An exposed β-strand surface poses an awkward chemical problem: a binder must replace the water on its backbone with well-aligned hydrogen bonds while accommodating a mixture of greasy, polar and charged side chains. The surface here belonged to the pilus formation protein N-terminal domain-containing protein from Elstera, and its partner was a 93-residue minibinder. All structures and binding effects described here were computed; none was measured.

Target sequence: MRYAFSALALACVTALSPLATAAPAKEERKVVVVRDRQTLNAVVPENGQLYILPGRGYTVTQSKVDKGIHLSFDATVGIILQAVRPTGGPKGQLNITLGDGRKVTLMMRTQKVGFENNYLILQ

Starting binder: SEEERALRRIVRRLERNLREIERQGDLRAEELRAQERGDRVVIPIVLENRRGNLIRFDIIIQKDELERINIDIVQARIGDEAPPSVRIRVRDN

This is the structural model for those sequences.
Amino acid sequence: MRYAFSALALACVTALSPLATAAPAKEERKVVVVRDRQTLNAVVPENGQLYILPGRGYTVTQSKVDKGIHLSFDATVGIILQAVRPTGGPKGQLNITLGDGRKVTLMMRTQKVGFENNYLILQ
Amino acid sequence: SEEERALRRIVRRLERNLREIERQGDLRAEELRAQERGDRVVIPIVLENRRGNLIRFDIIIQKDELERINIDIVQARIGDEAPPSVRIRVRDN
């Protein structure tokens, strides 16, 4: 006896993303291969967000972020910092232990820059 | 549902973290309120010291990650002379 599963209903799994109408978002993207105990500097755009992509299994061991910066921990994306009150150039520091145990210190400051989305990818 | 059960697990764990933080220091935590926003859940965290200084941040979890993710608020401090600080651990379950 044979069941012909006719035709791959390989429905085209086209994930229809509602993001599609983006005007060119001004973004900056940087990949850093992190050395253990490295200190990195990053910019929180005054008109946007800093995204830190640390990979899975990370711990933020210290977070010192000025009141003008809103902090979010997104379990899929990573750490998001938004300048909600950019006056005075609010600053921050994050100490992160990555999933493999490497430690990194991120020093952040809010600046007026030509991009709105700043991506820092830690490898 | 499994999603609701997983969300309750995460919220209860965060509540335990916050109660321990309250016990150790001068901080009070606002009641947690998980908010569903499309395909994700947002959990605002607000901690306040006696002087009214605040730590505010969001925890954001994709609904399809709820069963796989553990998040702990390990420590929080609002000092008079130091910037507010928080220690967060994000790990797979």

Each design was made from the current lead, initially the starting binder, and compared with it. All mutations were in the binder.

The first design, Glu65Gly, removed a loop side chain that grazed target Arg56 and Thr76. Predicted target engagement was greatly reduced, and no reliable binding geometry emerged. Such faint contacts hardly explained the loss, though glycine may have made the loop too flexible.

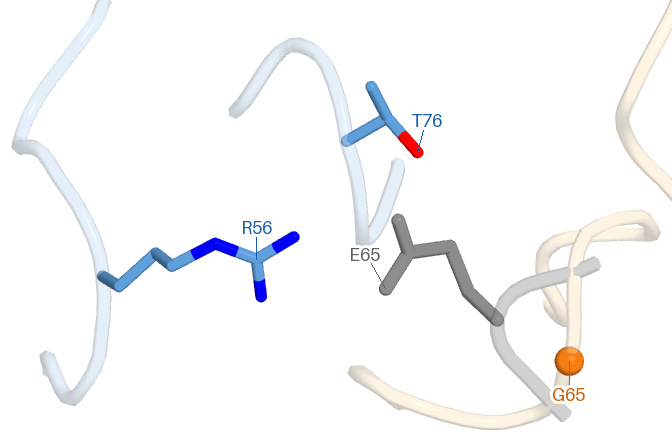
Glu65Gly on the earlier pose, with the old side chain gray, the new residue orange, and target Arg56 and Thr76 blue. In every panel, a dashed line is a polar contact in that particular model; the text follows the consensus of the predictions, so the two can differ.

Ile61Lys and Ser85Thr were examined together. Ile61, on binder strand 3, rested against target Ala75, while Ser85, on strand 5, brushed target Gln62 and Ser63. Modelled binding was sharply diminished, and the binder could not be placed with confidence. A charge at a nonpolar contact was a plausible cause, but neither mutation was tested alone.

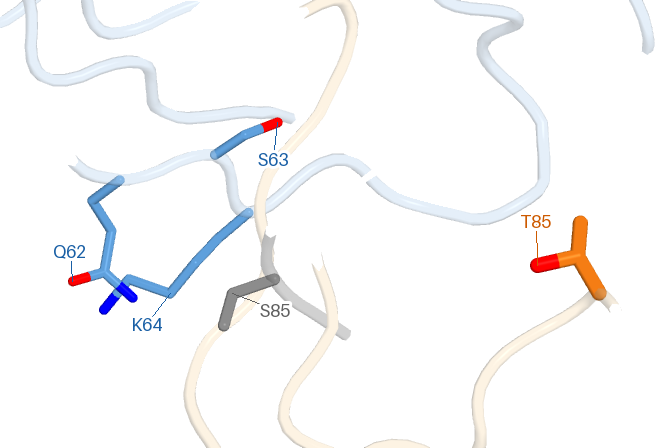
Ser85Thr on the earlier pose, beside target Gln62, Ser63 and Lys64.

Phe57Ile and Asp58Leu altered neighbors on strand 3. Phe57 lay against target Leu71 and Phe73; Asp58 paired its backbone with both, hydrogen-bonded to target His70 and touched Ser72. Per the model, the pair probably lowered affinity. No dependable pose remained, perhaps because an aromatic surface and a polar partner for histidine disappeared together.

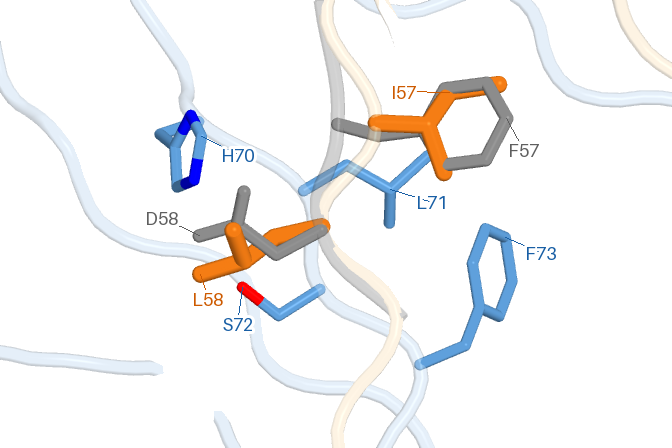
Phe57Ile and Asp58Leu on the earlier pose, with target His70, Leu71, Ser72 and Phe73.

Ile69Val trimmed one carbon from a strand 4 residue touching target Ala75. Following this mutation, the complex showed greatly improved predicted binding, and the design became the current lead. Valine still touched Ala75, so the contacts left the gain unexplained. Possibly the smaller side chain seated more comfortably.

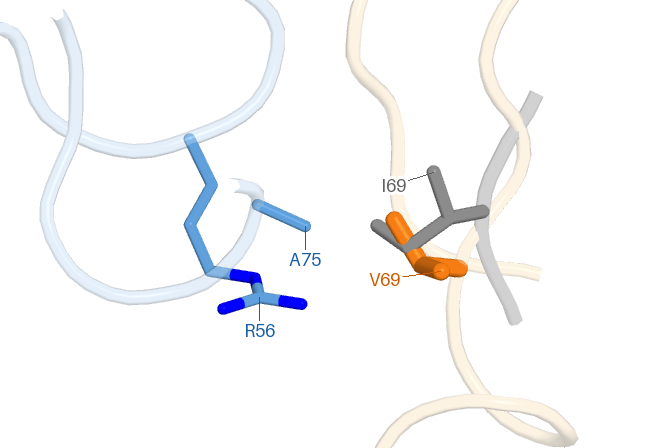
Ile69Val near target Arg56 and Ala75.

Val90Gln changed a strand 5 residue that made backbone hydrogen bonds to target Gly57 and Tyr58 and nestled against Tyr58 and Ala75. When the binder carried it, expected affinity fell steeply. No convincing complex formed, suggesting that a flexible, polar amide substituted poorly for a hydrophobic, β-branched side chain that favors strands.

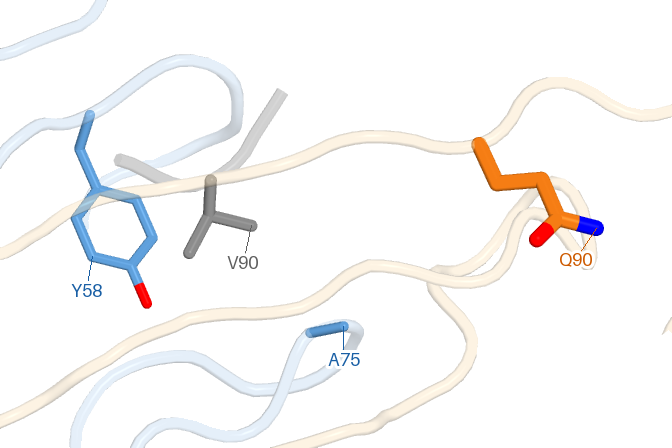
Val90Gln on the earlier pose, beside target Tyr58 and Ala75.

Glu2Arg in helix 1 and Asn70Asp in strand 4 replaced residues with no persistent target contact. With both made, computed binding stayed about where it was, and the current lead was kept. Neither new side chain engaged the target steadily, which probably explained the tolerance for altered charge.

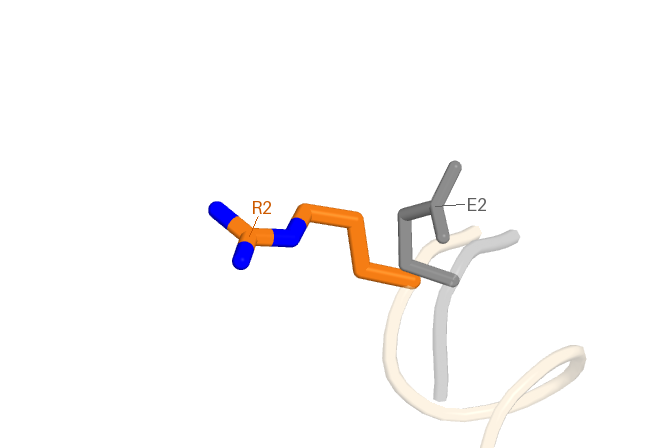
Glu2Arg, with no target residue close enough to draw.

Gln62Pro was then combined with Val90Gln. Binder Gln62, on strand 3, touched and hydrogen-bonded to target Thr76, while Val90 sat against target Tyr58 and Ala75. Predicted engagement was reduced relative to the current lead, though less severely than with Val90Gln alone. Pro62 only skimmed target Asp74, Ala75 and Thr76. Gln90 kept the backbone pairing and packing and added hydrogen bonds to Tyr58 and the Ala75 backbone, and binder Arg40 gained a salt bridge to target Asp74. These additions apparently did not repay the costs, which may have included desolvating the amide and loosening the hold on Thr76.

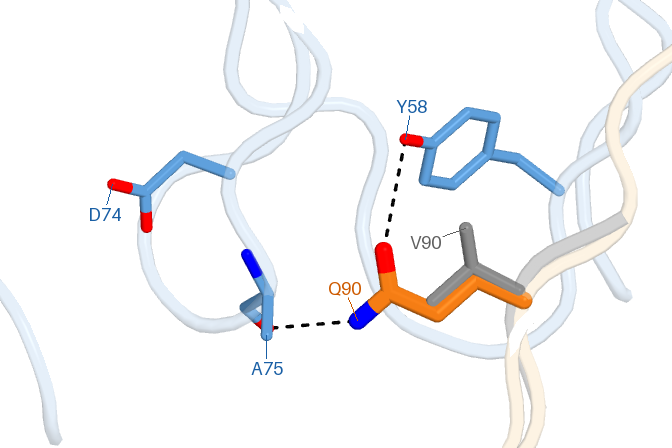
Val90Gln among target Tyr58, Asp74 and Ala75.

Arg40Tyr was examined on strand 2, where arginine lightly touched target Asp74 in the current lead. Modelled binding was greatly diminished by it. Tyrosine instead contacted target Leu16, in the hydrophobic N-terminal stretch outside the main site. A positive charge near Asp74 may have mattered more than the light contact implied.

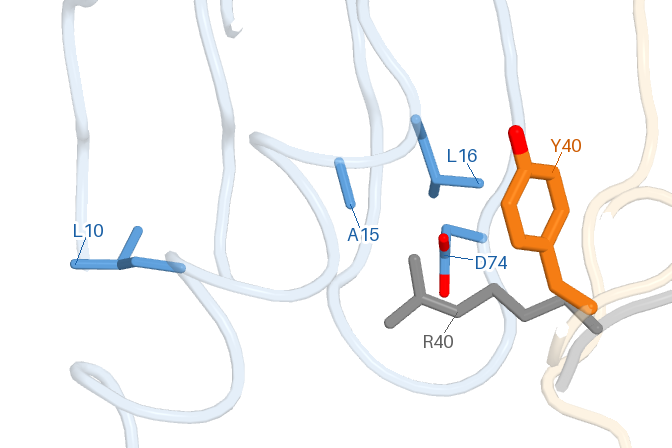
Arg40Tyr with target Leu10, Ala15, Leu16 and Asp74.

Ile55Met changed a strand 3 residue lacking any steady target contact. Per the model, it probably boosted affinity, and it was carried forward. Methionine made no lasting contact either, so any benefit was presumably indirect, perhaps through the binder's own packing.

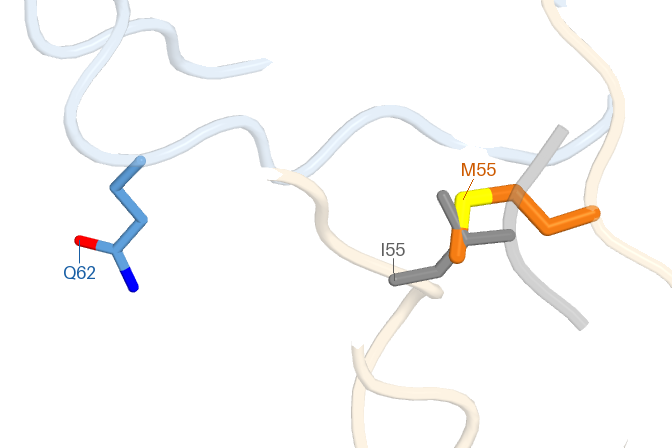
Ile55Met near target Gln62.

Pro83Lys and Val90Ile came together. Pro83, in a loop, leaned on target Lys64, and Val90 on target Tyr58 and Ala75. Following these mutations, the complex showed improved predicted binding, and both joined the current lead. Lys83 kept the Lys64 contact and added a salt bridge to target Asp66. Ile90 preserved valine's packing and backbone pairing with Tyr58, while binder Ile88 gained contact with target Val60. Charge pairing and fuller hydrophobic packing could each have contributed.

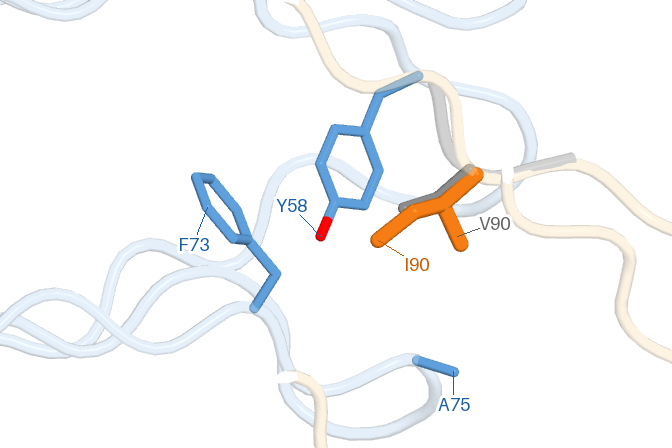
Val90Ile beside target Tyr58, Phe73 and Ala75.

Asp58Glu lengthened the side chain bonded to target His70, while Arg89Glu reversed a strand 5 charge that grazed target Tyr58 and Thr59. When the binder carried both, expected affinity dropped sharply, leaving no trustworthy pose. The longer acid may have fitted His70 poorly, or the charge reversal may have disturbed strand 5; the two could not be separated.

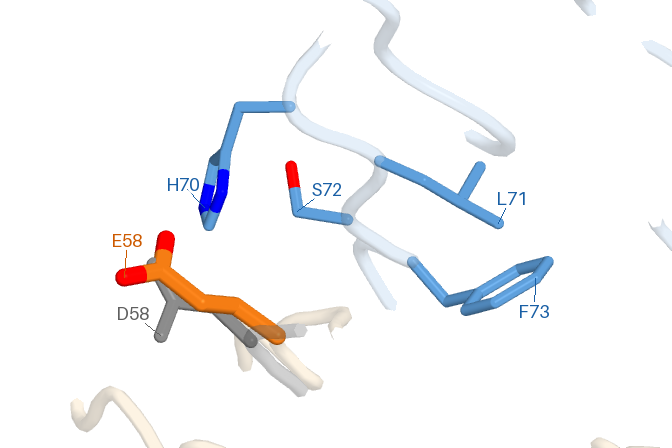
Asp58Glu on the earlier pose, with target His70, Leu71, Ser72 and Phe73.

Ile61Phe enlarged a side chain resting on target Ala75, and Ala76Val changed a strand 4 residue with no regular target contact. With both made, computed binding went up, and this became the current lead. Phe61 stayed on Ala75, and Val76 remained unengaged. Binder Ile71 gained contact with target Ala75, binder Asp92 packed against target Arg56, and binder Ser85 bonded to the backbone of target Ser63. Meanwhile, binder Glu65 lost a salt bridge to Arg56, and binder Ile88 and Ile90 lost their packing on target Val60 and Ala75, respectively. The gain seemed to reflect a broader resettling, attributable to neither mutation alone.

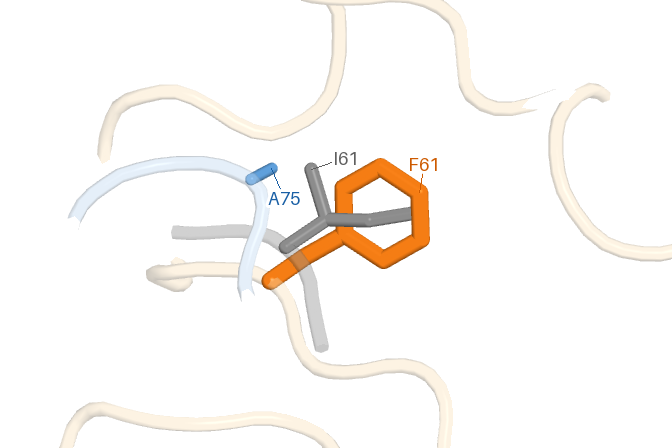
Ile61Phe beside target Ala75.

Lys83Glu reversed the charge of the loop residue that touched target Lys64 and paired with Asp66. Predicted engagement was reduced relative to the current lead. Glutamate still touched Lys64, but the salt bridge vanished, as did hydrogen bonds from binder Ser85 and Val86 to target Ser63, although binder Ile60 gained contact with target Ser72. This argued that complementing Asp66 mattered more than offering an acid to Lys64.

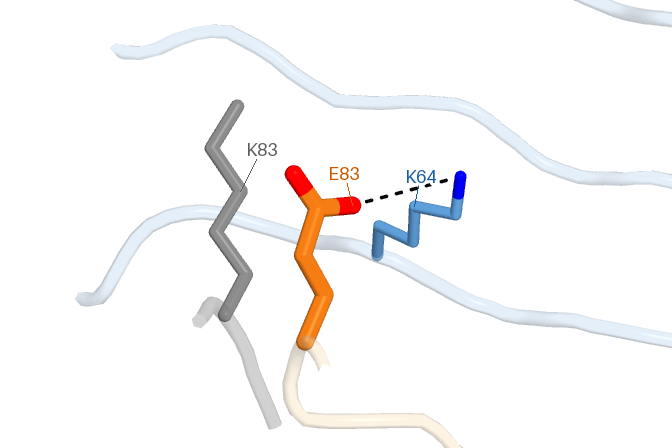
Lys83Glu beside target Lys64, with the old binder laid onto the new pose.

Arg89Tyr was examined at the strand 5 position that lightly brushed target Tyr58 and Thr59. Modelled binding was severely diminished. The binder adopted a different pose, with tyrosine against target His70 and Ser72, the usual partners of binder Asp58. Arginine may therefore have helped select the original orientation despite touching so little.

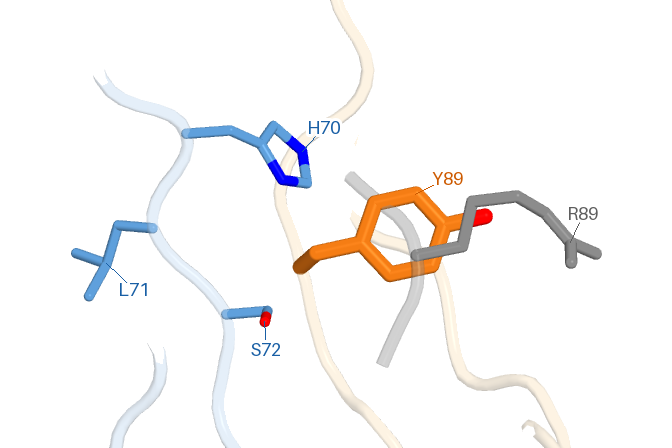
Arg89Tyr with target His70, Leu71 and Ser72, the old binder laid onto the new pose.

Ile59Met and Arg68Leu changed, respectively, a strand 3 residue skimming target Phe73 and a loop residue hydrogen-bonded to the backbone of target Ala75. Per the model, they probably lowered affinity a great deal. No pose was well defined, which might have reflected disturbed strand packing, a greasy residue in a polar position, or both.

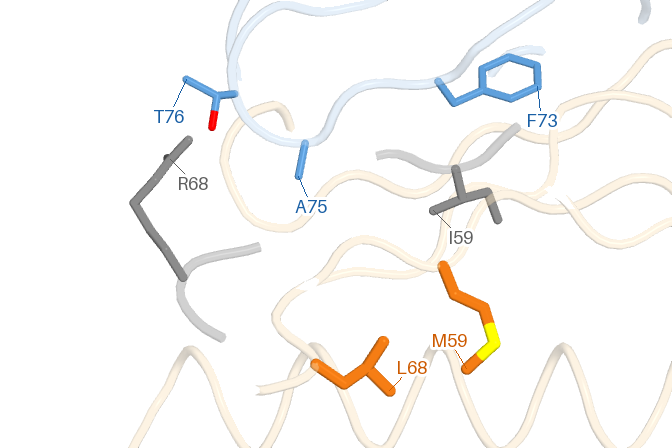
Ile59Met and Arg68Leu on the earlier pose, with target Phe73, Ala75 and Thr76.

Arg68Lys replaced that same hydrogen-bond donor to target Ala75 while keeping its charge. Following the mutation, the complex showed essentially unchanged predicted binding, and the current lead stood. Lysine made no steady target contact, the pose shifted, and binder Ser85 lost its bond to target Ser63. Arginine's hydrogen bond thus looked dispensable, at least with a positive charge retained.

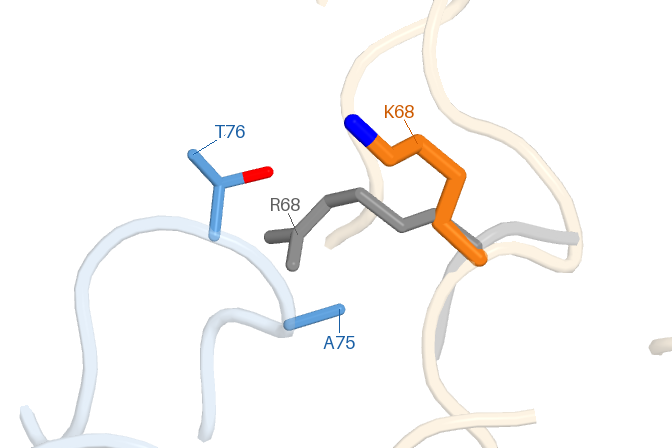
Arg68Lys near target Ala75 and Thr76.

Asp58Gln neutralized the partner of target His70, and Ile88Glu put an acid where strand 5 had paired with target Val60 and covered Phe73. When the binder carried both, expected affinity fell steeply. Gln58 kept its backbone pairing and hydrogen-bonded to target His70 and Ser72, but the pose shifted: Glu88 now paired with target Tyr58, bonded to the Gly57 backbone and touched Arg56. Binder Lys83 lost target Lys64 and Asp66, and binder Ser85 traded target Ser63 for Val60. Strand 5 had apparently slipped along the target, perhaps to keep the acid off Phe73, though neither mutation was isolated.

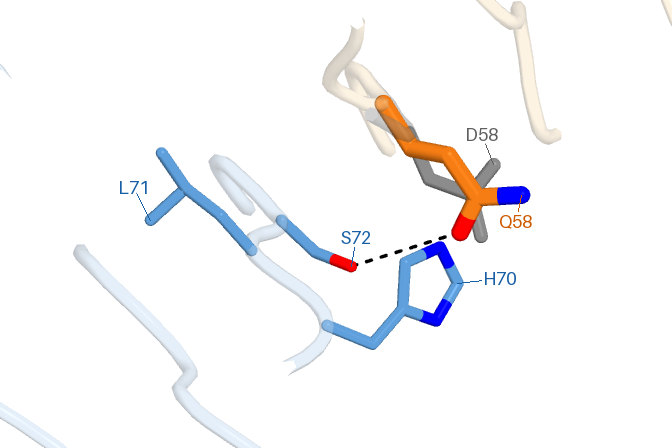
Asp58Gln with target His70, Leu71 and Ser72.

The best design overall carried Ile55Met, Ile61Phe, Ile69Val, Ala76Val, Pro83Lys and Val90Ile. It was predicted to bind far better than the starting binder, with a confidently modelled interface.

Final binder: SEEERALRRIVRRLERNLREIERQGDLRAEELRAQERGDRVVIPIVLENRRGNLMRFDIIFQKDELERVNIDIVQVRIGDEAKPSVRIRIRDN

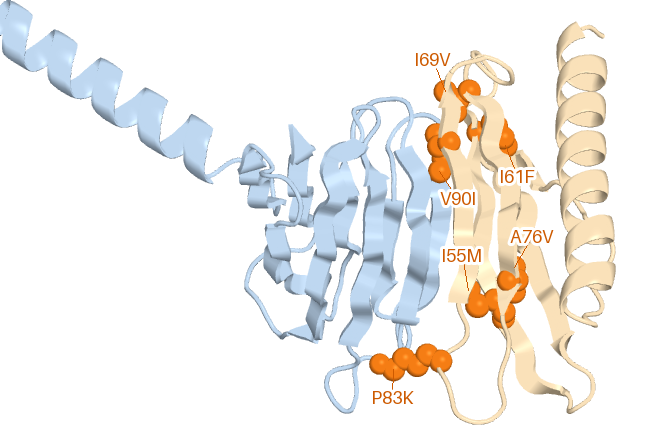
The whole final complex, with the target pale blue, the binder pale orange, and side chains that differ from the start as orange spheres.

The predictions favored a binder that paired backbones along two stretches of the target: binder Asp58 and Ile60 with target Leu71, Phe73 and Ala75, and binder Val86, Ile88 and Ile90 with target Ser63, Val60 and Tyr58. Hydrophobic side chains completed the fit. Binder Phe57, Val86 and Ile88 covered target Phe73; binder Phe61, Ile71 and a compact valine at 69 surrounded target Ala75; and a β-branched residue at 90 met target Tyr58. Methionine was preferred at binder position 55, without steady contact.

Around that center, the predictions favored complementary polar groups: binder Asp58 at target His70, and binder Arg40, Lys83 and Asp92 opposite target Asp74, Asp66 and Arg56, respectively. They disfavored glycine at binder position 65, tyrosine at 40 or 89, glutamate at 83 and glutamine at 90. On the weaker evidence of paired mutations, they also argued against replacing Asp58 or putting a charge at the hydrophobic positions 61 and 88.